Side-chain replacements in a minibinder against a YjfA family protein

The target was a YjfA family protein from Fictibacillus, possibly a single domain of it.

Target sequence: MRWSTGCSKDARTVRSVDIVCEETDLVRGEVYIRHSNKCHASWAQVYFGFPLEKGETGNAEIRQFDSHKIFMRLYDCASPGGNGKVSPGQLSCYSAMVNNPAGNYARAQGVWSKNGIYFWGFGNTSYY

Starting binder sequence: MLSLKERLARAVERIMSRGRDLGLLRYYGEALNEARSRLAAINVILRFAYEVQDNSPEARRLMRFLRRNPESEAVDEVIRDMREGFPEKIRELQ

Backbone model:
Amino acid sequence: MRWSTGCSKDARTVRSVDIVCEETDLVRGEVYIRHSNKCHASWAQVYFGFPLEKGETGNAEIRQFDSHKIFMRLYDCASPGGNGKVSPGQLSCYSAMVNNPAGNYARAQGVWSKNGIYFWGFGNTSYY
Amino acid sequence: MLSLKERLARAVERIMSRGRDLGLLRYYGEALNEARSRLAAINVILRFAYEVQDNSPEARRLMRFLRRNPESEAVDEVIRDMREGFPEKIRELQ
């Protein structure tokens, strides 16, 4: 499914958690699962509390699971359909969509990285 | 009292033992095999550790070690152990 099909018009936030810095326990931002009932689709968004600095990157990842909670695929902000990872000076991004009809599941992860090392901060939602 | 090598090996075992989703194991195993650099491999391992771990002290210690010491030769052992661990775990679950 694609953004151009109007899925954002009925989108709502169904899960939200903080992205917490591993070294300081301070909140850096938040990650959300956005869901469209009409499109049967979910995606992830992140918002950082203040713009990323040089050497930092942010990302939102959405994971698709089947009805038995078996992992199927992962998309992020850099996947086709997303708007690119968060770069220095920016605050947010959104991932490509995964199918999430009734009976299936999705989880999102927000990521803050430094100096090319992934996961200096993260947030994981529960299943939706 | 365990040596650094022994502590890292235990952390790898812990993380691999928590991997129960064949789809996730195949996904991360393939990503680790395709990693072309030490940094890329570290990032795959960190992603997997966060995927399967809750708040395990072993996993957090490993993740902290990888973040702070990417140039350490001990990282090569971790990468090697993880590359072997994914196919082994997949075979166990099939």

All structures and outcomes here were computed rather than measured, with each effect judged by comparing predicted interfaces.

1. The binder replacements Leu24Ile and Leu39Val came out behind the starting design, the first baseline, in the prediction. Leu24, in helix 2, had rested on target Phe71, and Leu39, in helix 3, on target Gly116 and Ile117. The mutant could not be placed reliably. Branching nearer the backbone may have spoiled either fit.

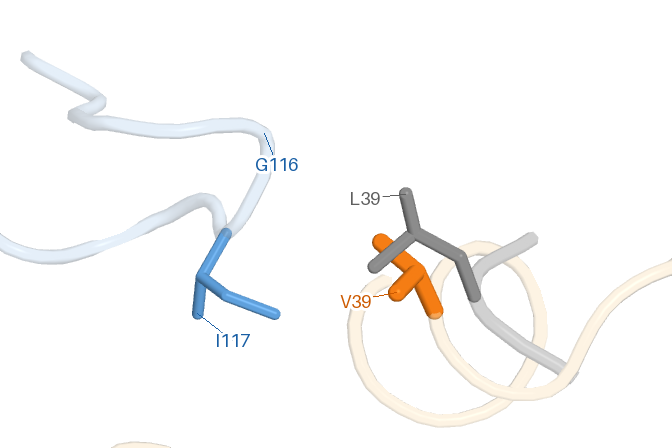
Leu39Val beside target Gly116 and Ile117, with the old side chain gray, the new one orange and target residues blue. The close-ups each come from a single predicted structure, whose polar contacts are dashed; the description keeps to bonds found in a majority of the models.

2. Tyr27Phe with Arg47Tyr was a predicted loss. Tyr27, in helix 2, had lain against target Phe71 and Leu74, and Arg47, in helix 3, against target Phe119. With no dependable model of the complex, losing the hydroxyl could not be separated from trading a flexible cation for a ring.

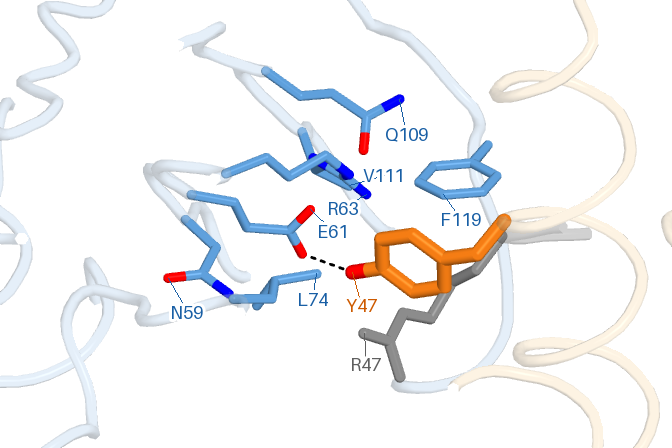
Arg47Tyr with target Glu61, Arg63 and Phe119.

3. The calculation strongly disfavored Glu51Arg plus Pro70Asp. Glu51, in helix 3, had formed a salt bridge with target Arg63, whereas Pro70 sat in a loop without lasting target contact. The mutant's position was uncertain. Arginine facing arginine could have caused repulsion, though removing the proline might also have mattered.

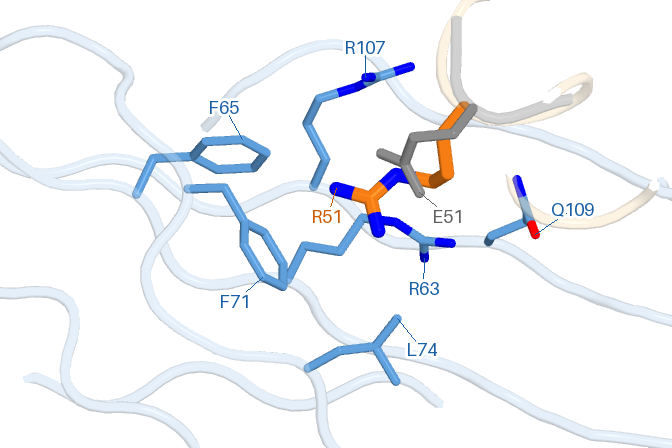
Glu51Arg, laid onto the earlier design's pose, near target Arg63, Phe65 and Arg107.

4. Tyr27His and Glu51Met together were expected to hurt badly. Histidine offered a smaller, more polar ring to target Phe71 and Leu74, and methionine could not pair by charge with target Arg63. No trustworthy arrangement emerged to show which mattered.

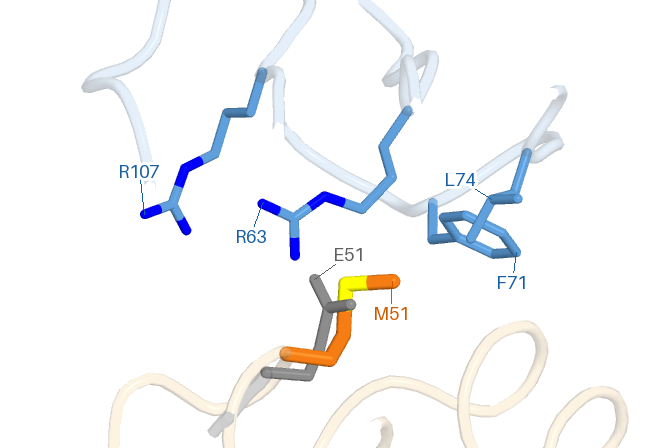
Glu51Met near target Arg63 and Arg107.

5. Glu51Phe alone came out level with the baseline and was not kept. The salt bridge gave way to packing against target Arg63, Phe65 and Arg107, while binder Tyr50 gained a backbone hydrogen bond to target Asn124. The charge pair thus seemed dispensable when a suitable ring could compensate.

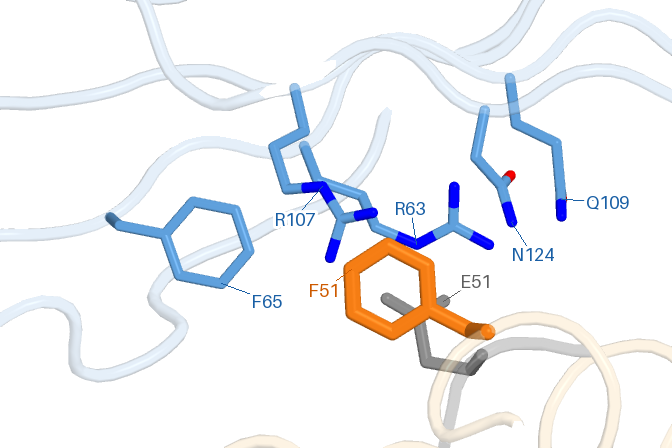
Glu51Phe among target Arg63, Phe65 and Arg107.

6. Arg47His with Arg64Phe made little predicted difference, so the baseline stayed. His47 left target Phe119 and only grazed Glu61, Gln109 and Val111. Position 64, in helix 4, lost its faint contact with target Glu23. Binder Tyr50 gained hydrogen bonds to target Glu22 and Asn124, perhaps offsetting those losses.

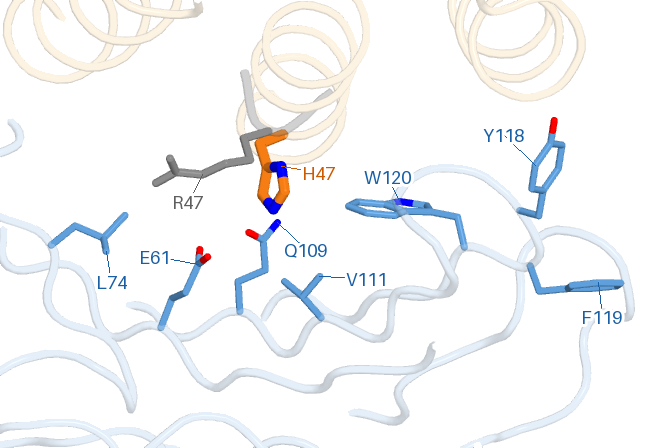
Arg47His with target Glu61, Gln109, Val111 and Phe119.

7. Leu39Pro and Tyr50Trp, both in helix 3, gave a large predicted loss. Tyr50 had packed against target Glu22 and Phe122, but the mutant found no convincing placement. Proline could have disrupted the helix beside target Ile117, or tryptophan could have been too bulky.

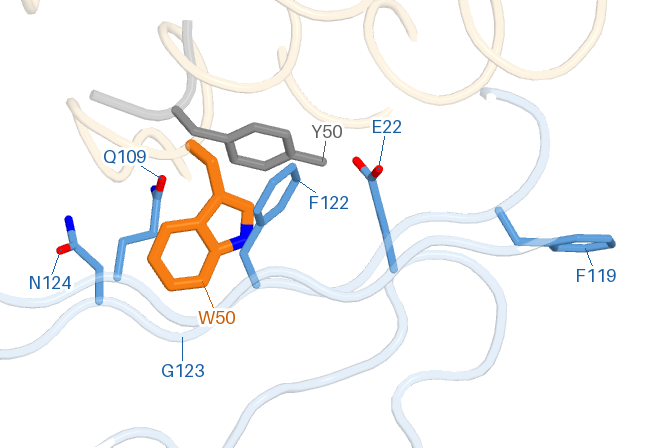
Tyr50Trp near target Glu22, Gln109 and Phe122.

8. Asp21Asn with Tyr28Phe came out ahead in the prediction and became the baseline. In its loop, Asn21 kept the packing on target Ile70 and Phe71 and the hydrogen bond to Phe71's backbone, and added one to Lys69's backbone. Unlike aspartate, an amide can donate to a carbonyl, which may have helped. Position 28, in helix 2, stopped brushing target Arg63, and binder Gln53 gained a hydrogen bond to target Arg107. Neither replacement was tested alone.

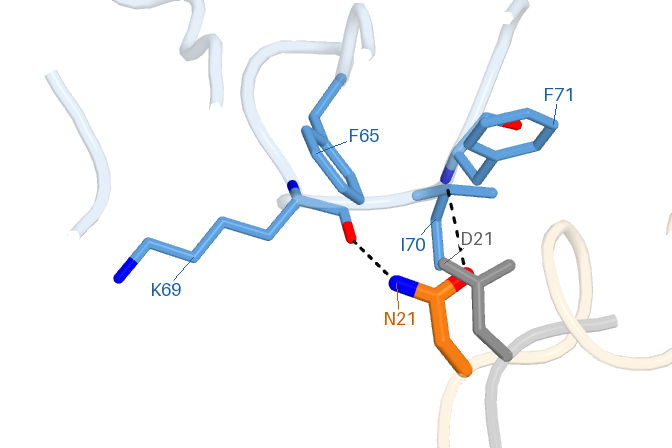
Asp21Asn beside target Lys69, Ile70 and Phe71.

9. The calculation disfavored Leu39Gln. Glutamine still reached target Ile117 but no longer Gly116, and the bond from binder Gln53 to target Arg107 disappeared. Leucine's greasy side chain probably suited this nonpolar spot better than an amide.

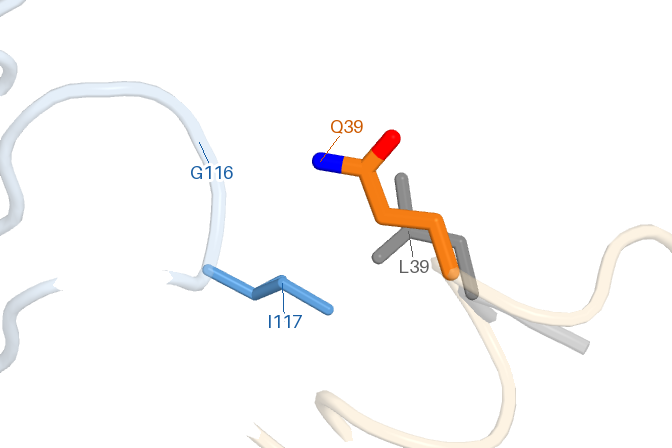
Leu39Gln beside target Gly116 and Ile117.

10. Asn43Asp plus Glu51His fell far behind in the prediction. Asn43, in helix 3, had hydrogen-bonded to the backbone of target Gly116 and Tyr118. Aspartate may have put an unwelcome charge there, while histidine gave up the salt bridge to target Arg63. The mutant's orientation remained unresolved.

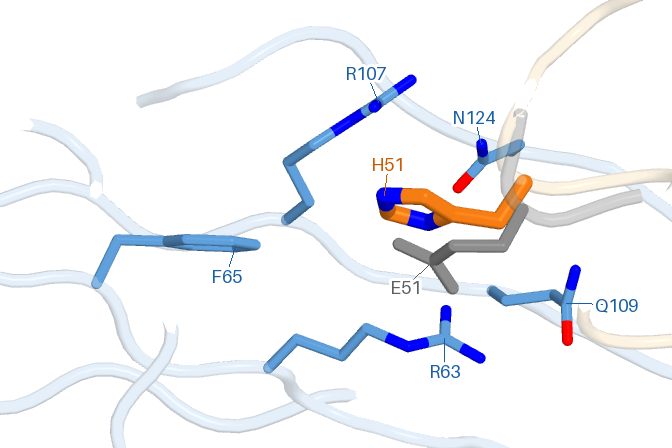
Glu51His near target Arg63, Phe65 and Arg107.

11. A large predicted loss followed Leu46Pro with Arg67Trp. Leu46 had only skimmed target residues 117 to 119, but proline risked breaking helix 3. Arg67, in helix 4, had paired with target Glu22 and Glu23 and leaned on Ile117 and Trp120. Tryptophan could not replace those charge pairs, and no reliable complex was obtained.

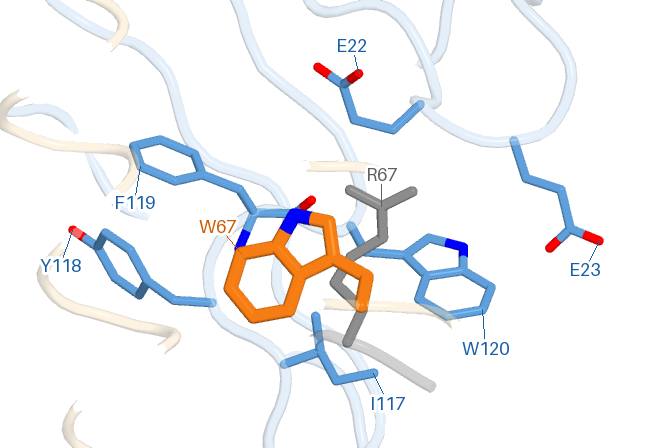
Arg67Trp with target Glu22, Glu23, Ile117 and Trp120.

12. Tyr27Arg by itself was expected to hurt severely. The binder could no longer be positioned with confidence, suggesting that the hydrophobic patch of target Phe71 and Leu74 was better covered by tyrosine's ring than by a charged chain.

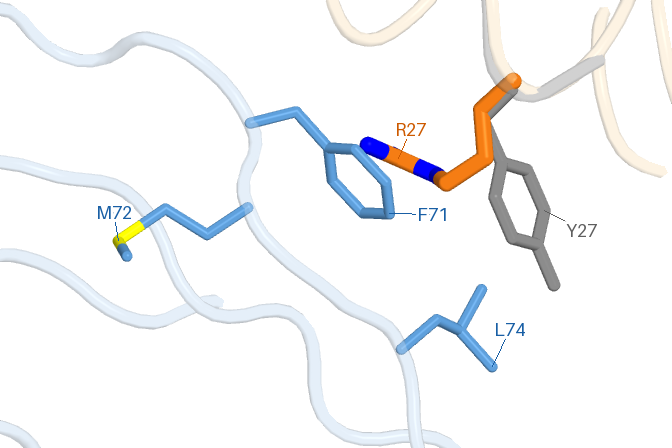
Tyr27Arg, laid onto the earlier design's pose, near target Phe71, Met72 and Leu74.

13. Leu24Val was strongly disfavored by the calculation. The model left this mutant's placement in doubt. Valine is shorter than leucine and less suited to helices, so it may have failed to reach target Phe71 or unsettled helix 2.

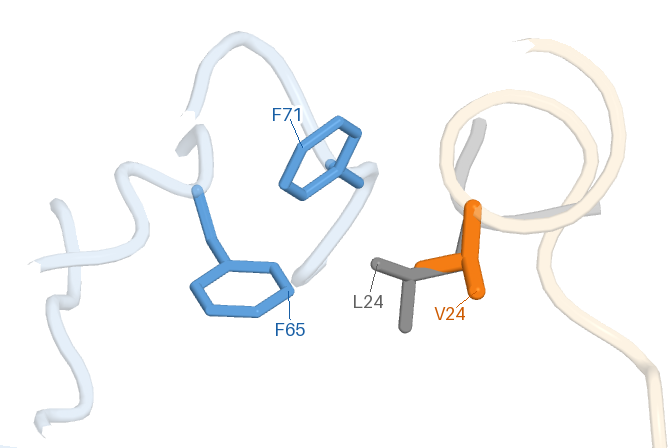
Leu24Val near target Phe65 and Phe71.

14. Asn43Tyr with Gln53Glu gave a predicted gain, and both were carried forward. Tyr43 exchanged the bonds to the target backbone for packing on target Trp120. Glu53, in a loop, turned a hydrogen bond with target Arg107 into a salt bridge and also bonded to Asn124. Binder Leu46 and Tyr50 settled against Trp120, and Ile42 against Ile117, while Leu39 left Gly116 and Arg47 left Tyr118 and Phe119. The new packing, the charge pair or both could have been responsible.

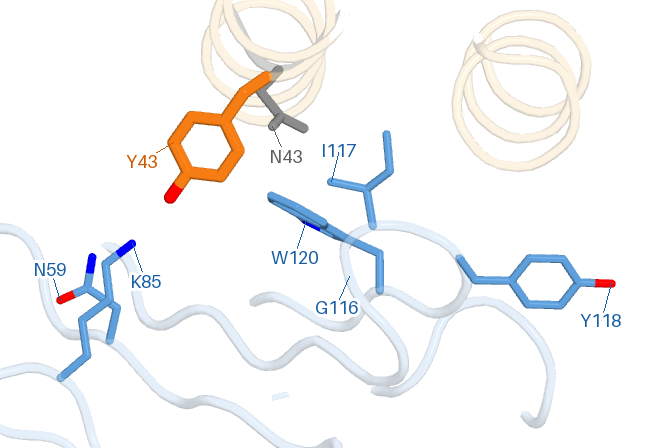
Asn43Tyr with target Gly116, Tyr118 and Trp120.

15. Tyr50Asn came out far ahead in the prediction and became the baseline. Asparagine gave up target Glu22 but kept the packing on Trp120 and Phe122 and the backbone bond to Asn124. It added packing on Gln109 and hydrogen bonds to Gln109 and Trp120. A short amide apparently fitted these polar partners better than a large ring.

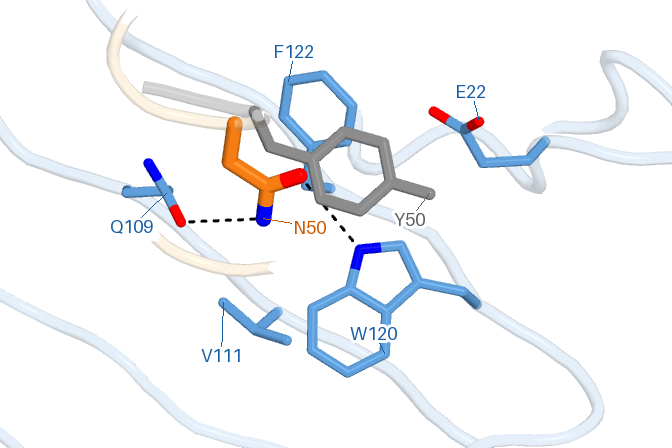
Tyr50Asn among target Gln109, Trp120 and Phe122.

16. The calculation heavily disfavored Asn50Gln plus Arg68Phe. Glutamine's extra carbon may have misaligned the amide with target Gln109 and Trp120. Arg68, in helix 4, had formed a salt bridge with target Glu23 and a hydrogen bond to Tyr118's backbone, neither available to a phenyl ring. Without a credible pose, the cause stayed open.

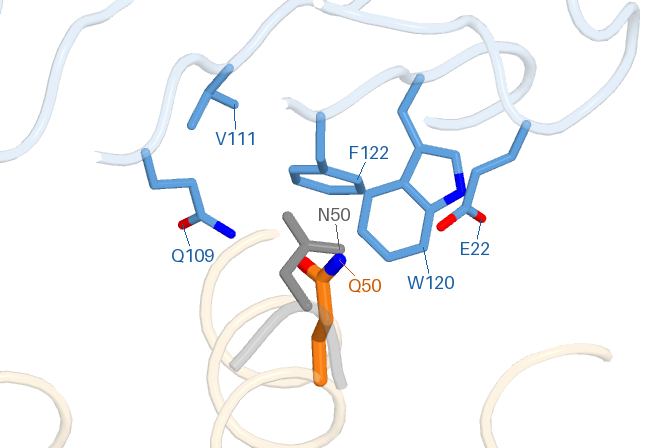
Asn50Gln near target Gln109, Trp120 and Phe122.

17. Arg47Lys with Arg60Met was a large predicted loss. Lys47 retained arginine's salt bridge to target Glu61 and packing on Trp120, but its charge sat close to target Arg63. Position 60, in helix 4, lost a marginal contact with target Glu22. Binder Asn50 lost its Trp120 bond and Gln109 packing, and Glu53 its packing on target Asn124. Repulsion may have shifted helix 3, though lysine was not tested alone.

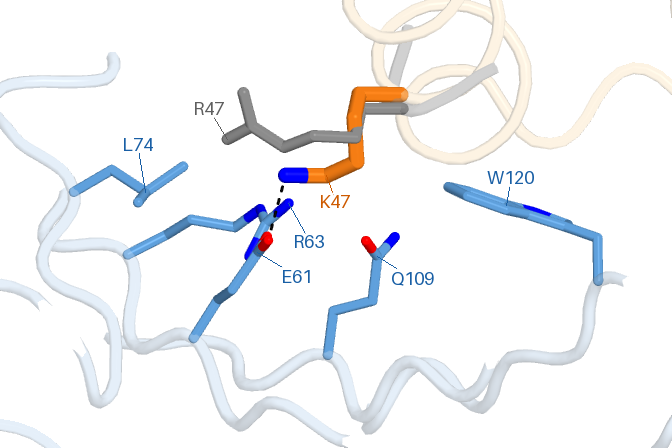
Arg47Lys with target Glu61, Arg63 and Trp120.

18. Leu46Ala and Arg64Met together were expected to hurt greatly. By now Leu46 lay against target Ile117 and Trp120, and Arg64 paired with target Glu23. Alanine probably left a gap and methionine removed the charge, but the modelled complex was too uncertain to distinguish these effects.

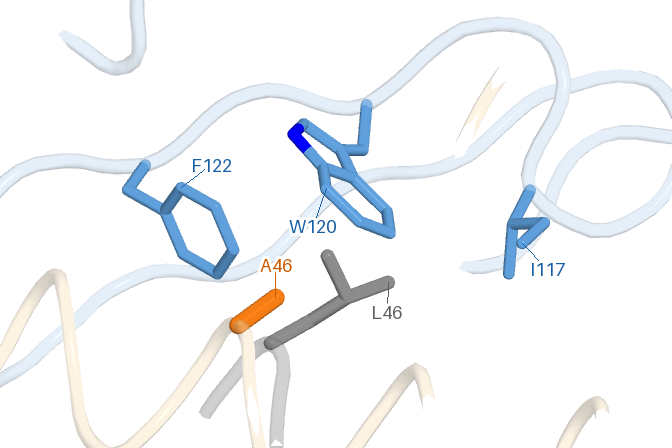
Leu46Ala near target Ile117, Trp120 and Phe122.

Mutant 15 was the best overall, far ahead of the start and with a confidently predicted interface. It carried Asp21Asn, Tyr28Phe, Asn43Tyr, Tyr50Asn and Gln53Glu.

Final binder sequence: MLSLKERLARAVERIMSRGRNLGLLRYFGEALNEARSRLAAIYVILRFANEVEDNSPEARRLMRFLRRNPESEAVDEVIRDMREGFPEKIRELQ

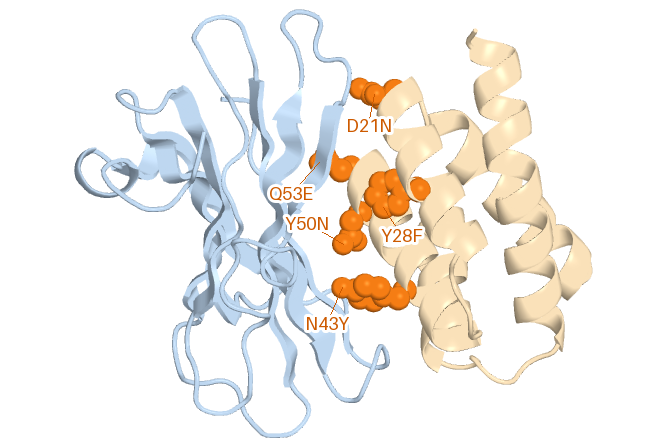
The whole final complex, with the target pale blue, the binder pale orange and side chains that differ from the start as orange spheres.

The predictions favored asparagine at binder position 50, bonding to target Gln109 and Trp120, the clearest gain from a single replacement. They also favored hydrophobic cover from binder Leu24 and Tyr27 over target Phe71, and from Leu39, Ile42, Tyr43 and Leu46 over target Ile117 and Trp120.

Around these patches, the preferred design set binder Asn21 against the target backbone, Arg47 against target Glu61, Glu53 against Arg107, and Arg64, Arg67 and Arg68 against Glu23. Position 51 faced target Arg63 with glutamate, although phenylalanine did as well in the starting design.

The calculations argued against valine at 24, arginine at 27 and glutamine at 39. Less certainly, since these came in pairs, they disfavored prolines in helix 3, shrinking Leu46, lengthening Asn50, removing the arginines once they paired with Glu23, and bringing positive charge close to target Arg63.